Engineer: The target is an Hpt domain-containing protein from a Myxococcales bacterium. Its site mixes hydrophobic side chains with charged and polar ones on a mostly helical surface. How does a 79-residue minibinder cover the former without burying the latter unpaired?

Target sequence: MYRQNPAIMRLRAAYWASLPRKLDSIEVHCLAARSTAESLIQAVREVGQVKGTAGTIGFPDVAEVMSRLEAALIAYSTGERSWTEIEEALATARITVTSPRSKRRS

Starting binder: MTPKERRVIREARRLARLLDELAAKVEATGSPQLKALHDDIEILYQQATDAFKEGEDPAPLIALLRIAIAIAIAFLNDD

The two are predicted to dock like this:
Amino acid sequence: MYRQNPAIMRLRAAYWASLPRKLDSIEVHCLAARSTAESLIQAVREVGQVKGTAGTIGFPDVAEVMSRLEAALIAYSTGERSWTEIEEALATARITVTSPRSKRRS
Amino acid sequence: MTPKERRVIREARRLARLLDELAAKVEATGSPQLKALHDDIEILYQQATDAFKEGEDPAPLIALLRIAIAIAIAFLNDD
């Protein structure tokens, strides 16, 4: 419904353009999370924010990879999973946010 | 009025106050990028009002407005 709205389309473009920088911040906190619990908390917060906003603004693929990264971070915080799973989720997220968007055609 | 409708009205009032604050920041900074975001947010706010008047659920547009305002605030803080 709202995807044909020019203002919404411009907002989606601005959001998309912001994703690489958001992921850079998430990655910094993920790397630091191995050393400090505060960085782990911050990483989970930032990932959760992107998961929620991506789903709302119409990038479900971004929301899905952020959901996987969030789960990996939480499982890491409990000792259930290793850092390797976070690395894999980060790589998948990077590919997802840098993939070409062909949404210019109806 | 239902509790759901009351919540929508409270959220709309909060967004209107945030829009006023954003407008003041646009004027203070003179940023063309922030002005463009503010203008689009104003358009979306009017569309949410129109949706409500036509009996459509404005909640999806309100959620988008919250994201748009958050993007604008990030621009202000990114320096």
């Amino acid at each position: 419904m709202y995807r044909q709205n020019p203002a919404i389309m411009r907002l989606r473009a601005a959001y998309w353009a912001s994703l690489p920088r958001k992921l850079d911040s998430i990655e910094v906190h993920c790397l630091a999370a191995r050393s400090t619990a505060e960085s782990l908390i911050q990483a989970v917060r930032e990932v959760g924010q992107v998961k929620g906003t991506a789903g709302t603004i119409g990038f479900p693929d971004v929301a899905e990879v952020m959901s996987r990264l969030e789960a990996a971070l939480i499982a890491y915080s409990t000792g259930e999973r290793s850092w390797t799973e976070i690395e894999e989720a980060l790589a998948t997220a990077r590919i997802t946010v840098t993939s070409p968007r062909s949404k210019r055609r109806s | 009025m239902t509790p759901k409708e009351r919540r929508v009205i409270r959220e709309a009032r909060r967004l209107a106050r945030l829009l006023d604050e954003l407008a003041a920041k646009v004027e203070a900074t003179g940023s063309p990028q922030l002005k463009a975001l503010h203008d689009d947010i104003e358009i979306l706010y009017q569309q949410a009002t129109d949706a409500f008047k036509e009996g459509e659920d404005p909640a999806p547009l309100i959620a988008l407005l919250r994201i748009a305002i958050a993007i604008a605030i990030a621009f202000l803080n990114d320096d």

Analyst: We can follow that through the substitutions a script picks, comparing each variant with the template, the best design so far. Every structure and binding effect here comes from a model, with nothing measured.

The binder starts with helices 2 and 3 against the site. Its Asp40 forms a salt bridge with target Arg10, Gln47 hydrogen-bonds to target Asp-like but neutral Asn5, and Ala68 rests on target Leu11. I will label target residues; the rest are the binder's.

Engineer: In round one, do Ile71Phe and Ala74Ser reduce affinity for the target?

Analyst: No, predicted affinity rises greatly, and this variant becomes the template. On helix 3, Ile71 touches only target Tyr15, whereas Phe71 also reaches target Ala14, Ser18 and Lys22. Position 74 has no steady contact either way, and Asp78 switches its salt bridge from target Arg21 to Lys22. The broader ring plausibly covers more surface, though the two substitutions are not separated.

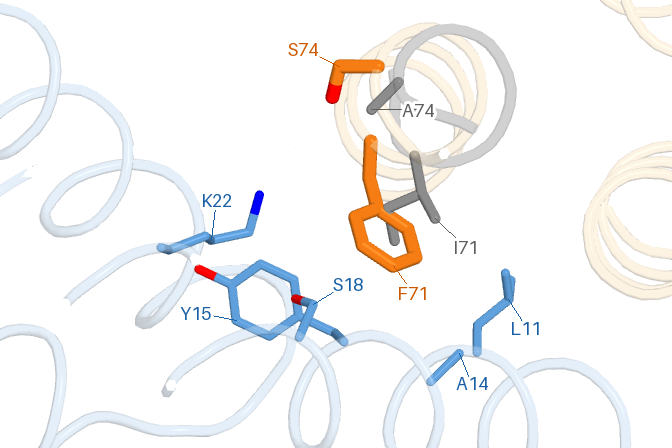
Ile71Phe and Ala74Ser near target Leu11, Ala14, Tyr15, Ser18 and Lys22, with old side chains gray, new ones orange and target residues blue. In every panel, a dashed line is a polar contact in that particular model; the discussion ignores those that don't recur across predictions.

Engineer: What do Phe71Tyr and Asp79Ser do to target engagement?

Analyst: Engagement is probably much weaker, and the model cannot place the binder reliably. Asp79, in the terminal loop, has no steady contact to lose, so suspicion falls on position 71. Tyrosine's hydroxyl may be pushed where it finds no hydrogen-bond partner.

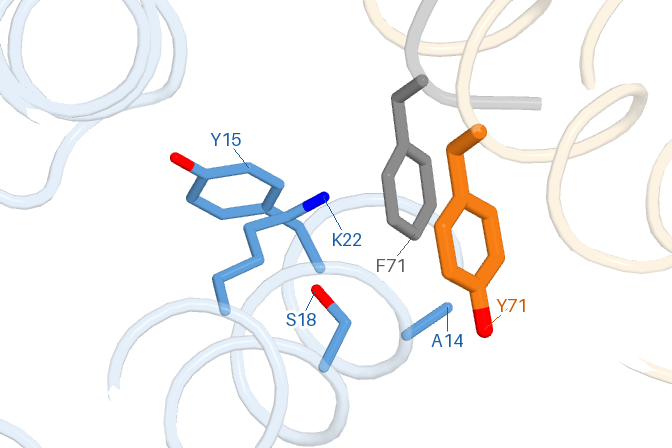
Phe71Tyr beside target Ala14, Tyr15, Ser18 and Lys22.

Engineer: Which way does affinity move with Asp40Tyr and Ile67Asp?

Analyst: Sharply downward in the prediction, with no dependable pose. Asp40, on helix 2, lies against target Ala7 and pairs with target Arg10, and tyrosine cannot keep that salt bridge. Ile67 covers target Thr53 and Thr56, where a carboxylate could be costly to strip of water. Either might suffice.

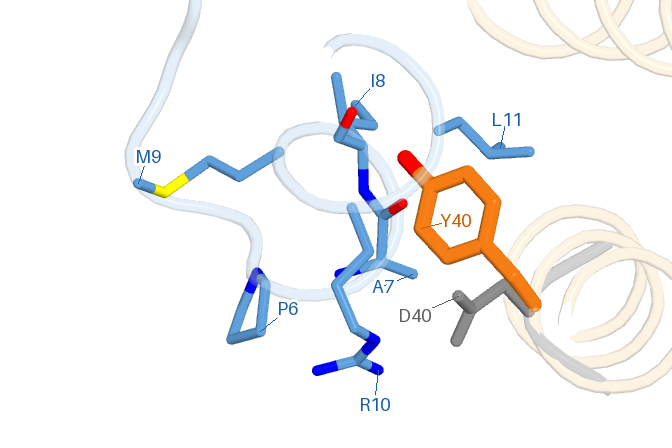
Asp40Tyr laid onto the earlier design's pose, near target Ala7, Arg10 and Leu11.

Engineer: Do Leu37Ile and Gln47Ser impair binding?

Analyst: Yes, modelled binding is severely impaired and the pose is uncertain. Both sit on helix 2. Leu37 only grazes target Leu11 and Ala14, while Gln47 supplies the hydrogen bond to target Asn5. Serine may be too short to reach it, although isoleucine's branching could also disturb the helix.

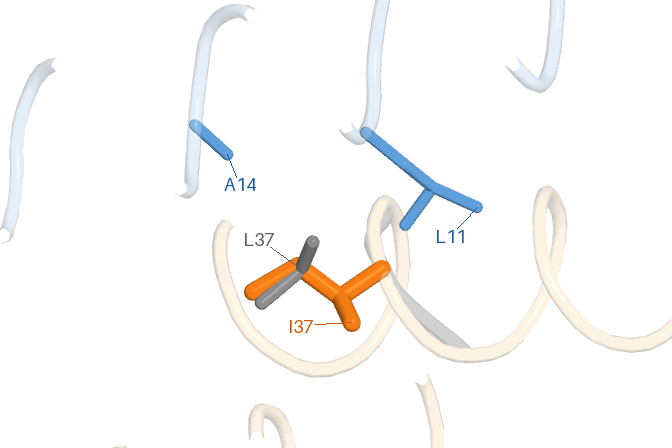
Leu37Ile beside target Leu11 and Ala14.

Engineer: How does a variant with Leu37Phe and Phe71Met compare with the template?

Analyst: It closely matches the template in predicted affinity, so neither substitution is kept. Phe37 settles onto target Leu11 and Ala14. Met71 holds target Ala14 and Tyr15 and adds Leu11, but gives up Ser18 and Lys22, and Asp78 loses its salt bridge. Gains and losses may cancel.

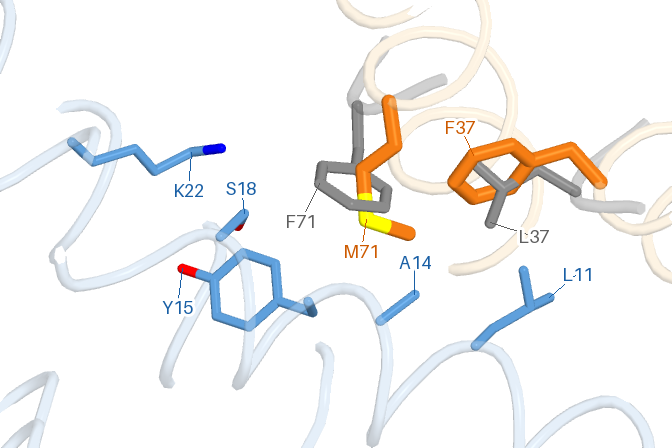
Phe71Met and Leu37Phe among target Leu11, Ala14, Tyr15, Ser18 and Lys22.

Engineer: Do Ile41Tyr and Ala68Asp reduce affinity?

Analyst: Yes, computed affinity falls steeply, and no convincing complex emerges. Ala68 sits on target Leu11, which offers nothing to compensate a buried charge. Ile41, on helix 2, has no steady target contact, but a bulky tyrosine there could crowd the binder's own packing.

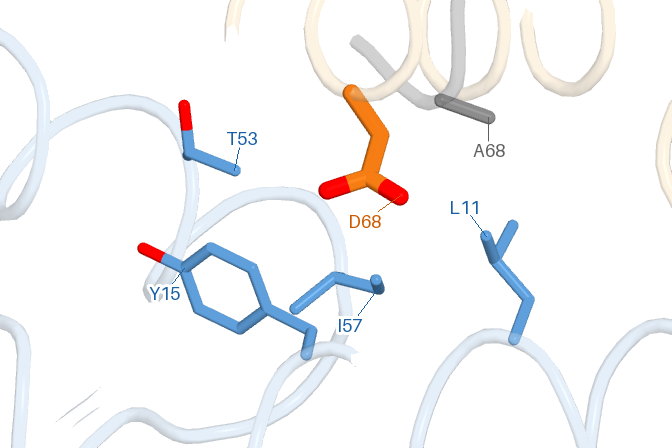
Ala68Asp near target Leu11, Tyr15, Thr53 and Ile57.

Engineer: What consequence do you expect from Asp40Arg and Ala63Arg?

Analyst: Probably far weaker engagement, without a trustworthy pose. Arg40 would face target Arg10 with a like charge, turning attraction into repulsion. Ala63, on helix 3, just brushes target Thr56, and a long, charged replacement may add to the problem.

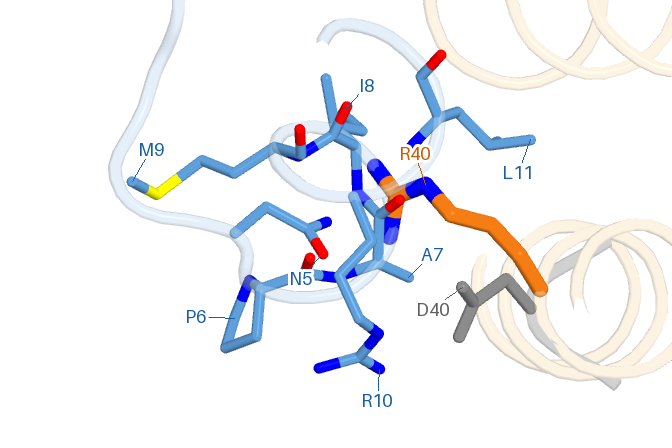
Asp40Arg laid onto the earlier design's pose, near target Ala7, Arg10 and Leu11.

Engineer: Where do Ile43Tyr and Leu44Phe take affinity?

Analyst: Far downward, the model predicts, and it finds no settled placement. On helix 2, Ile43 and Leu44 both rest on target Ala7, with Leu44 also meeting target Ile8. Alanine's small side chain lets helices approach closely, so two aromatic rings may hold them apart.

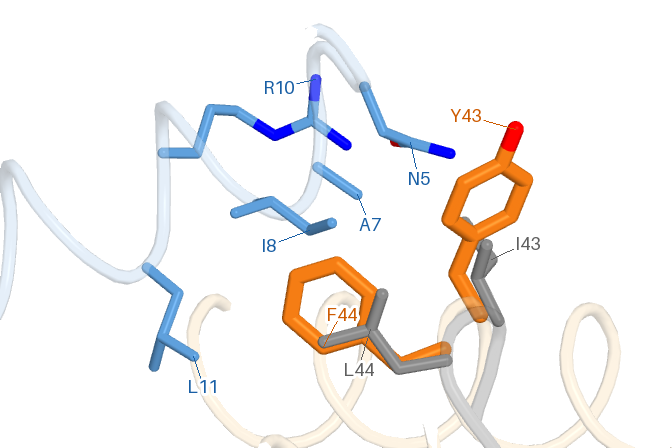
Leu44Phe and Ile43Tyr near target Asn5, Ala7, Ile8, Arg10 and Leu11.

Engineer: Is binding impaired by Ala63Tyr, Ile67Leu and Asp79His?

Analyst: Yes, predicted binding is plainly weaker. Tyr63 makes fuller contact with target Thr56, Leu67 keeps isoleucine's contacts with target Thr53 and Thr56, and His79 gains a hydrogen bond to target Arg21. These contacts do not explain the decline, so added contacts alone are a poor guide.

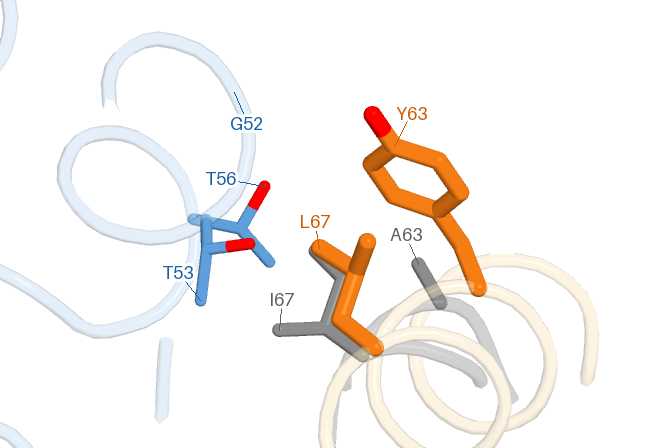
Ile67Leu and Ala63Tyr beside target Gly52, Thr53 and Thr56.

Engineer: How does the Leu37Ser and Asp40Ala variant measure up?

Analyst: It falls far short of the template in the prediction, and its placement is unreliable. Alanine removes the charge paired with target Arg10, while serine puts a polar group near target Leu11 and Ala14. Crowding is unlikely with smaller side chains, which points toward lost interactions.

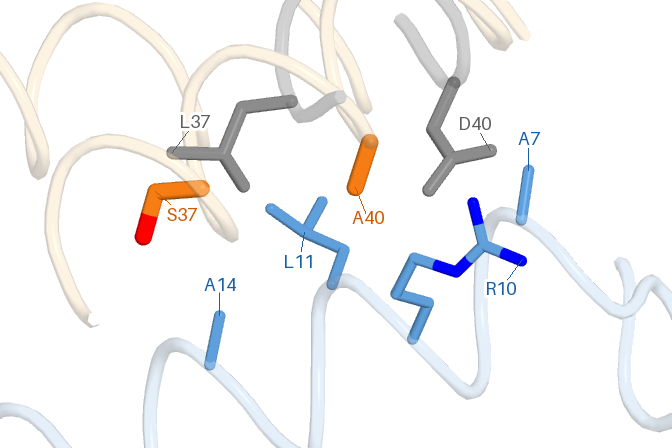
Asp40Ala and Leu37Ser near target Ala7, Arg10, Leu11 and Ala14.

Engineer: Do Leu37Ala and Phe71Trp lower affinity?

Analyst: No, predicted affinity holds steady, and the template stays. Ala37 still skims target Leu11. Trp71 keeps target Ala14 and Tyr15 and hydrogen-bonds to target Ser18, but leaves Lys22. Target Leu11 gains Asp40 as a neighbor and loses Ala68. Since tryptophan can fit in this pairing, size alone seems a poor explanation for the earlier tyrosine result.

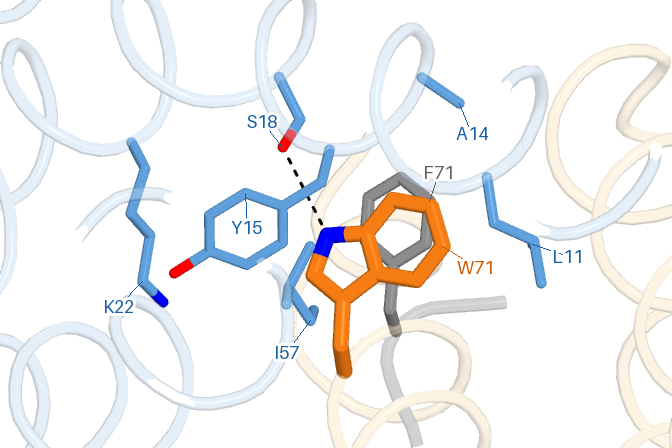
Phe71Trp near target Leu11, Ala14, Tyr15, Ser18, Lys22 and Ile57.

Engineer: Predict the effect of Arg7Glu, Pro32Lys and Leu37Lys on engagement.

Analyst: It is probably much weaker, with no credible pose. Arg7 on helix 1 and Pro32 on helix 2 have no steady target contacts. Lys37 would bring a charge toward hydrophobic target Leu11 and Ala14, which is the most direct explanation, though the others could affect the fold.

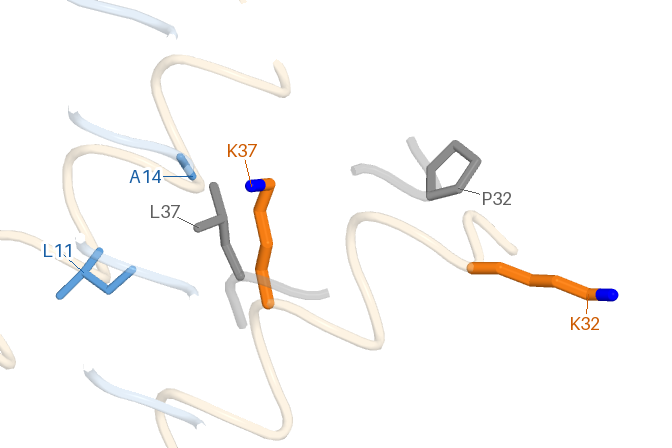
Leu37Lys and Pro32Lys, with target Leu11 and Ala14.

Engineer: In which direction do Asp40Glu and Asp79Glu move affinity?

Analyst: Steeply downward by the model, which cannot settle on a pose. Both retain their charge, and Asp79 has no steady contact. Asp40, however, fits against target Ala7 and Arg10, where one more methylene may misplace the carboxylate. I infer that length matters there as well as charge.

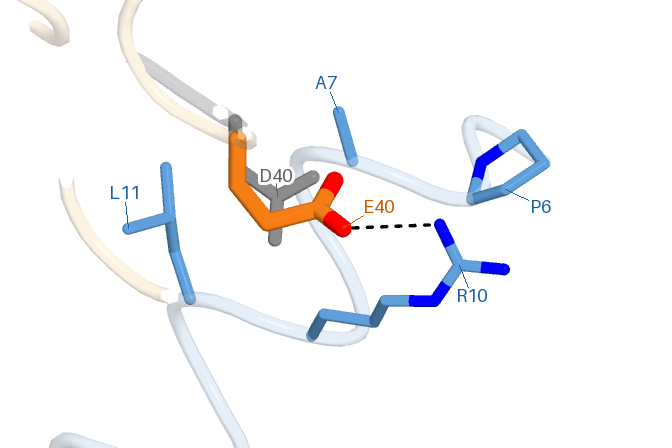
Asp40Glu beside target Pro6, Ala7, Arg10 and Leu11.

Engineer: Do Leu18Lys, Glu27Lys and Asp79Ser impair binding?

Analyst: No, they plainly improve predicted binding, and all three enter the template. Positions 18 and 27, on helix 1, make no steady target contact before or after, and Ser79 only brushes target Arg21. The contacts leave the gain unexplained. Ser79's presence here does strengthen the suspicion that Tyr71 causes the drop in round two.

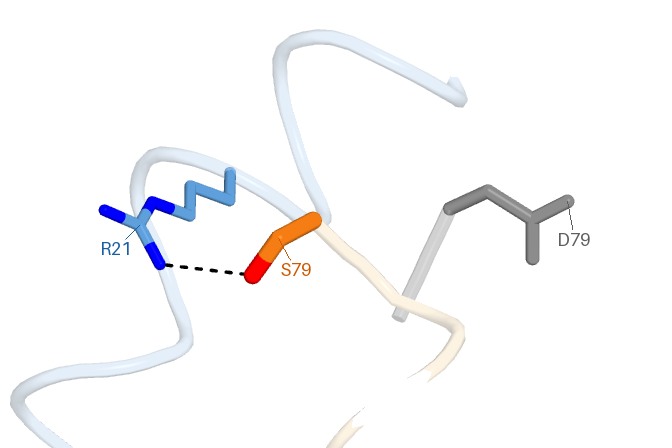
Asp79Ser near target Arg21, with the old binder laid onto the new pose.

Engineer: How does the variant with Ala68Val and Asp78Pro compare?

Analyst: Its computed affinity is about level with the template's, so it is set aside. Val68 keeps target Leu11 and adds target Ile57. Asp40, Ile41 and Leu44 also meet target Leu11, while Phe71 loses it. Pro78 forfeits the salt bridge to target Lys22, perhaps offsetting the extra packing.

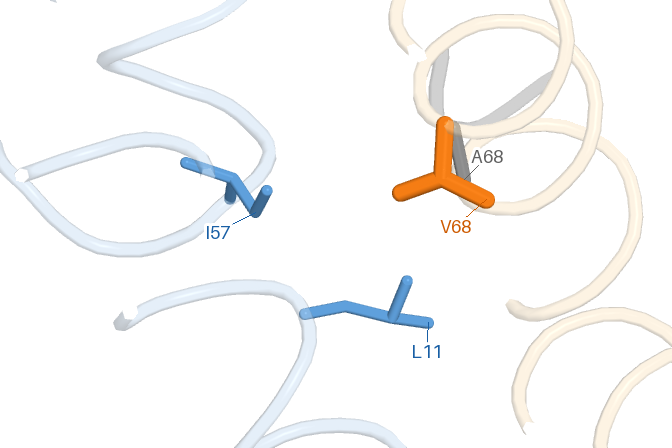
Ala68Val beside target Leu11 and Ile57.

Engineer: Do Pro60Ile and Leu61Val reduce affinity?

Analyst: No, predicted affinity clearly increases, and both are carried forward. On helix 3, Pro60 hardly reaches target Tyr2, a loop residue, whereas Ile60 lies against it. Position 61 has no steady contact either way. The pose shifts, bringing Leu37, Asp40 and Ile41 onto target Leu11, while Leu64 leaves target Ile8 and Ile57, and Ile67 leaves target Thr53. The benefit may come from this reseating as much as from the new Tyr2 contact.

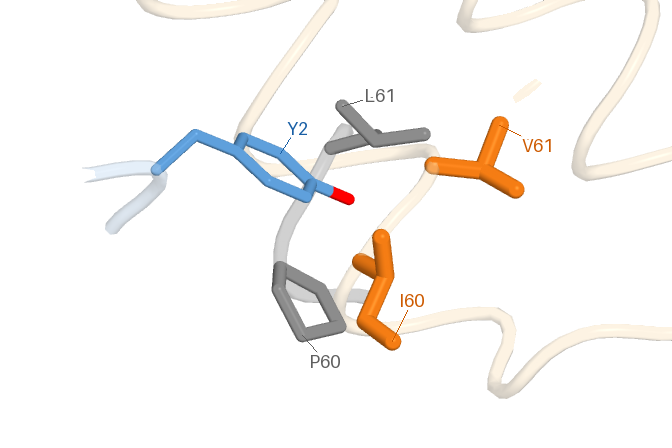
Pro60Ile and Leu61Val with target Tyr2, the old binder laid onto the new pose.

Engineer: What follows for engagement from Ile60Gly and Ala63Gln?

Analyst: It is expected to weaken greatly. Gly60 scarcely touches target Tyr2, and Gln63 gains only a glancing contact with target Thr56. The binder shifts, with Leu64 meeting target Ile8 and Ile67 meeting target Thr53 and Thr56, but Leu37, Asp40 and Leu44 come off target Leu11. Losing the hydrophobic side chain at 60 plausibly undoes the favorable seating.

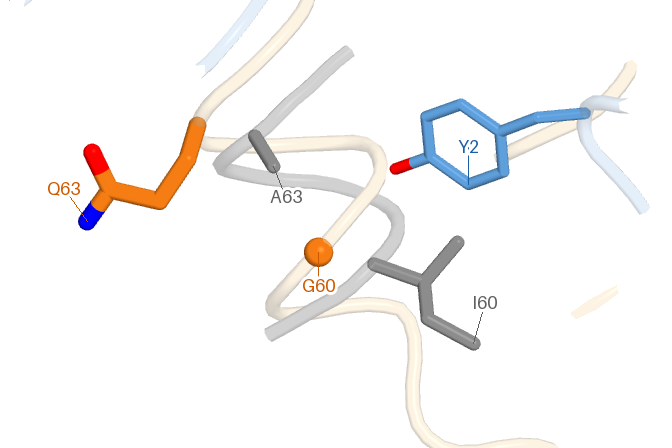
Ile60Gly and Ala63Gln with target Tyr2, the old binder laid onto the new pose.

Engineer: Which way does affinity go with Gln47Asn, Ala70Phe and Asn77Leu?

Analyst: Far downward in the prediction, with no reliable pose. Asn47 may be too short to reach target Asn5. On helix 3, Ala70 nestles against target Thr53, Thr56 and Ile57, probably leaving little room for a ring, and leucine cannot reproduce Asn77's hydrogen bond to target Gln49. Any of these could be responsible.

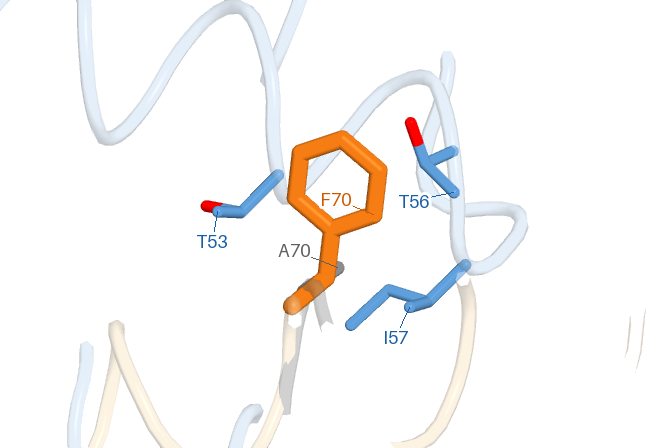
Ala70Phe beside target Thr53, Thr56 and Ile57.

Engineer: Do Ala51Gly and Ile60Pro impair binding?

Analyst: Yes, modelled binding is heavily impaired. Pro60 loses target Tyr2, and the pose moves. Leu64 regains target Ile8 and Ile57, and Ile67 regains target Thr53, while Leu37, Asp40 and Ile41 leave target Leu11. This largely reverses the earlier shift, supporting a role for Ile60. Position 51 has no steady target contact, though glycine could destabilize helix 2.

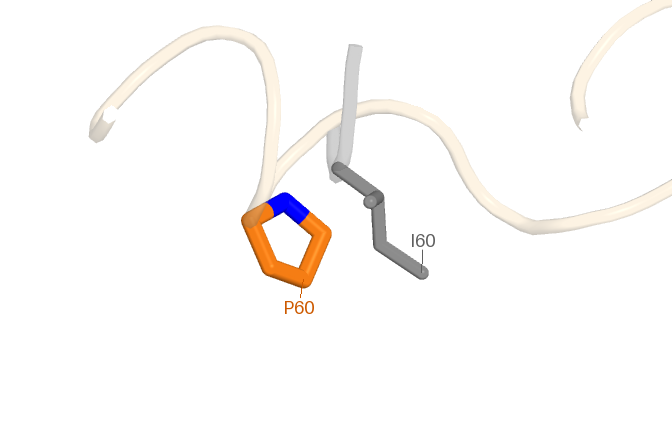
Ile60Pro, with the old binder laid onto the new pose.

Engineer: Which design comes out best overall?

Analyst: The one carrying Leu18Lys, Glu27Lys, Pro60Ile, Leu61Val, Ile71Phe, Ala74Ser and Asp79Ser. It is predicted to bind far better than the start, with a confidently modelled interface.

Final binder: MTPKERRVIREARRLARKLDELAAKVKATGSPQLKALHDDIEILYQQATDAFKEGEDPAIVIALLRIAIAFAISFLNDS

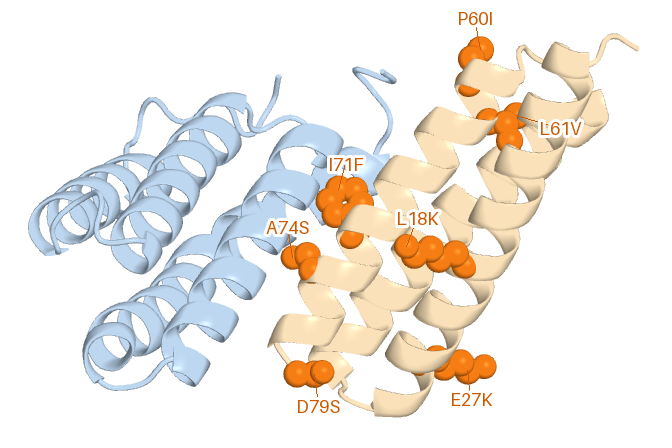
The whole final complex, with the target pale blue, the binder pale orange and side chains that differ from the start as orange spheres.

Engineer: So what does this target want from a binder?

Analyst: The predictions favor a hydrophobic center around target Leu11, covered by Leu37, Ile41, Leu44, Phe71 and Phe75. In the final pose, Phe71 also meets target Arg12, Tyr15 and Ile57, and Phe75 meets target Ala14 and Tyr15. They favor aliphatic side chains at 43 and 44 against target Ala7, Ile60 and Leu64 against target Tyr2, and a small residue at 70 against target Thr53, Thr56 and Ile57.

Around that center, they favor polar partners of suitable length: Asp40 for target Arg10, Gln47 for target Asn5, Asn77 for target Gln49, and Ser74 and Asp78 for target Lys22.

They disfavor replacing Asp40, shortening Gln47, charges at 37, 67 or 68, rings at 43, 44 or 70, tyrosine at 71, and glycine or proline at 60. Because the substitutions come in groups, each of these preferences remains an inference.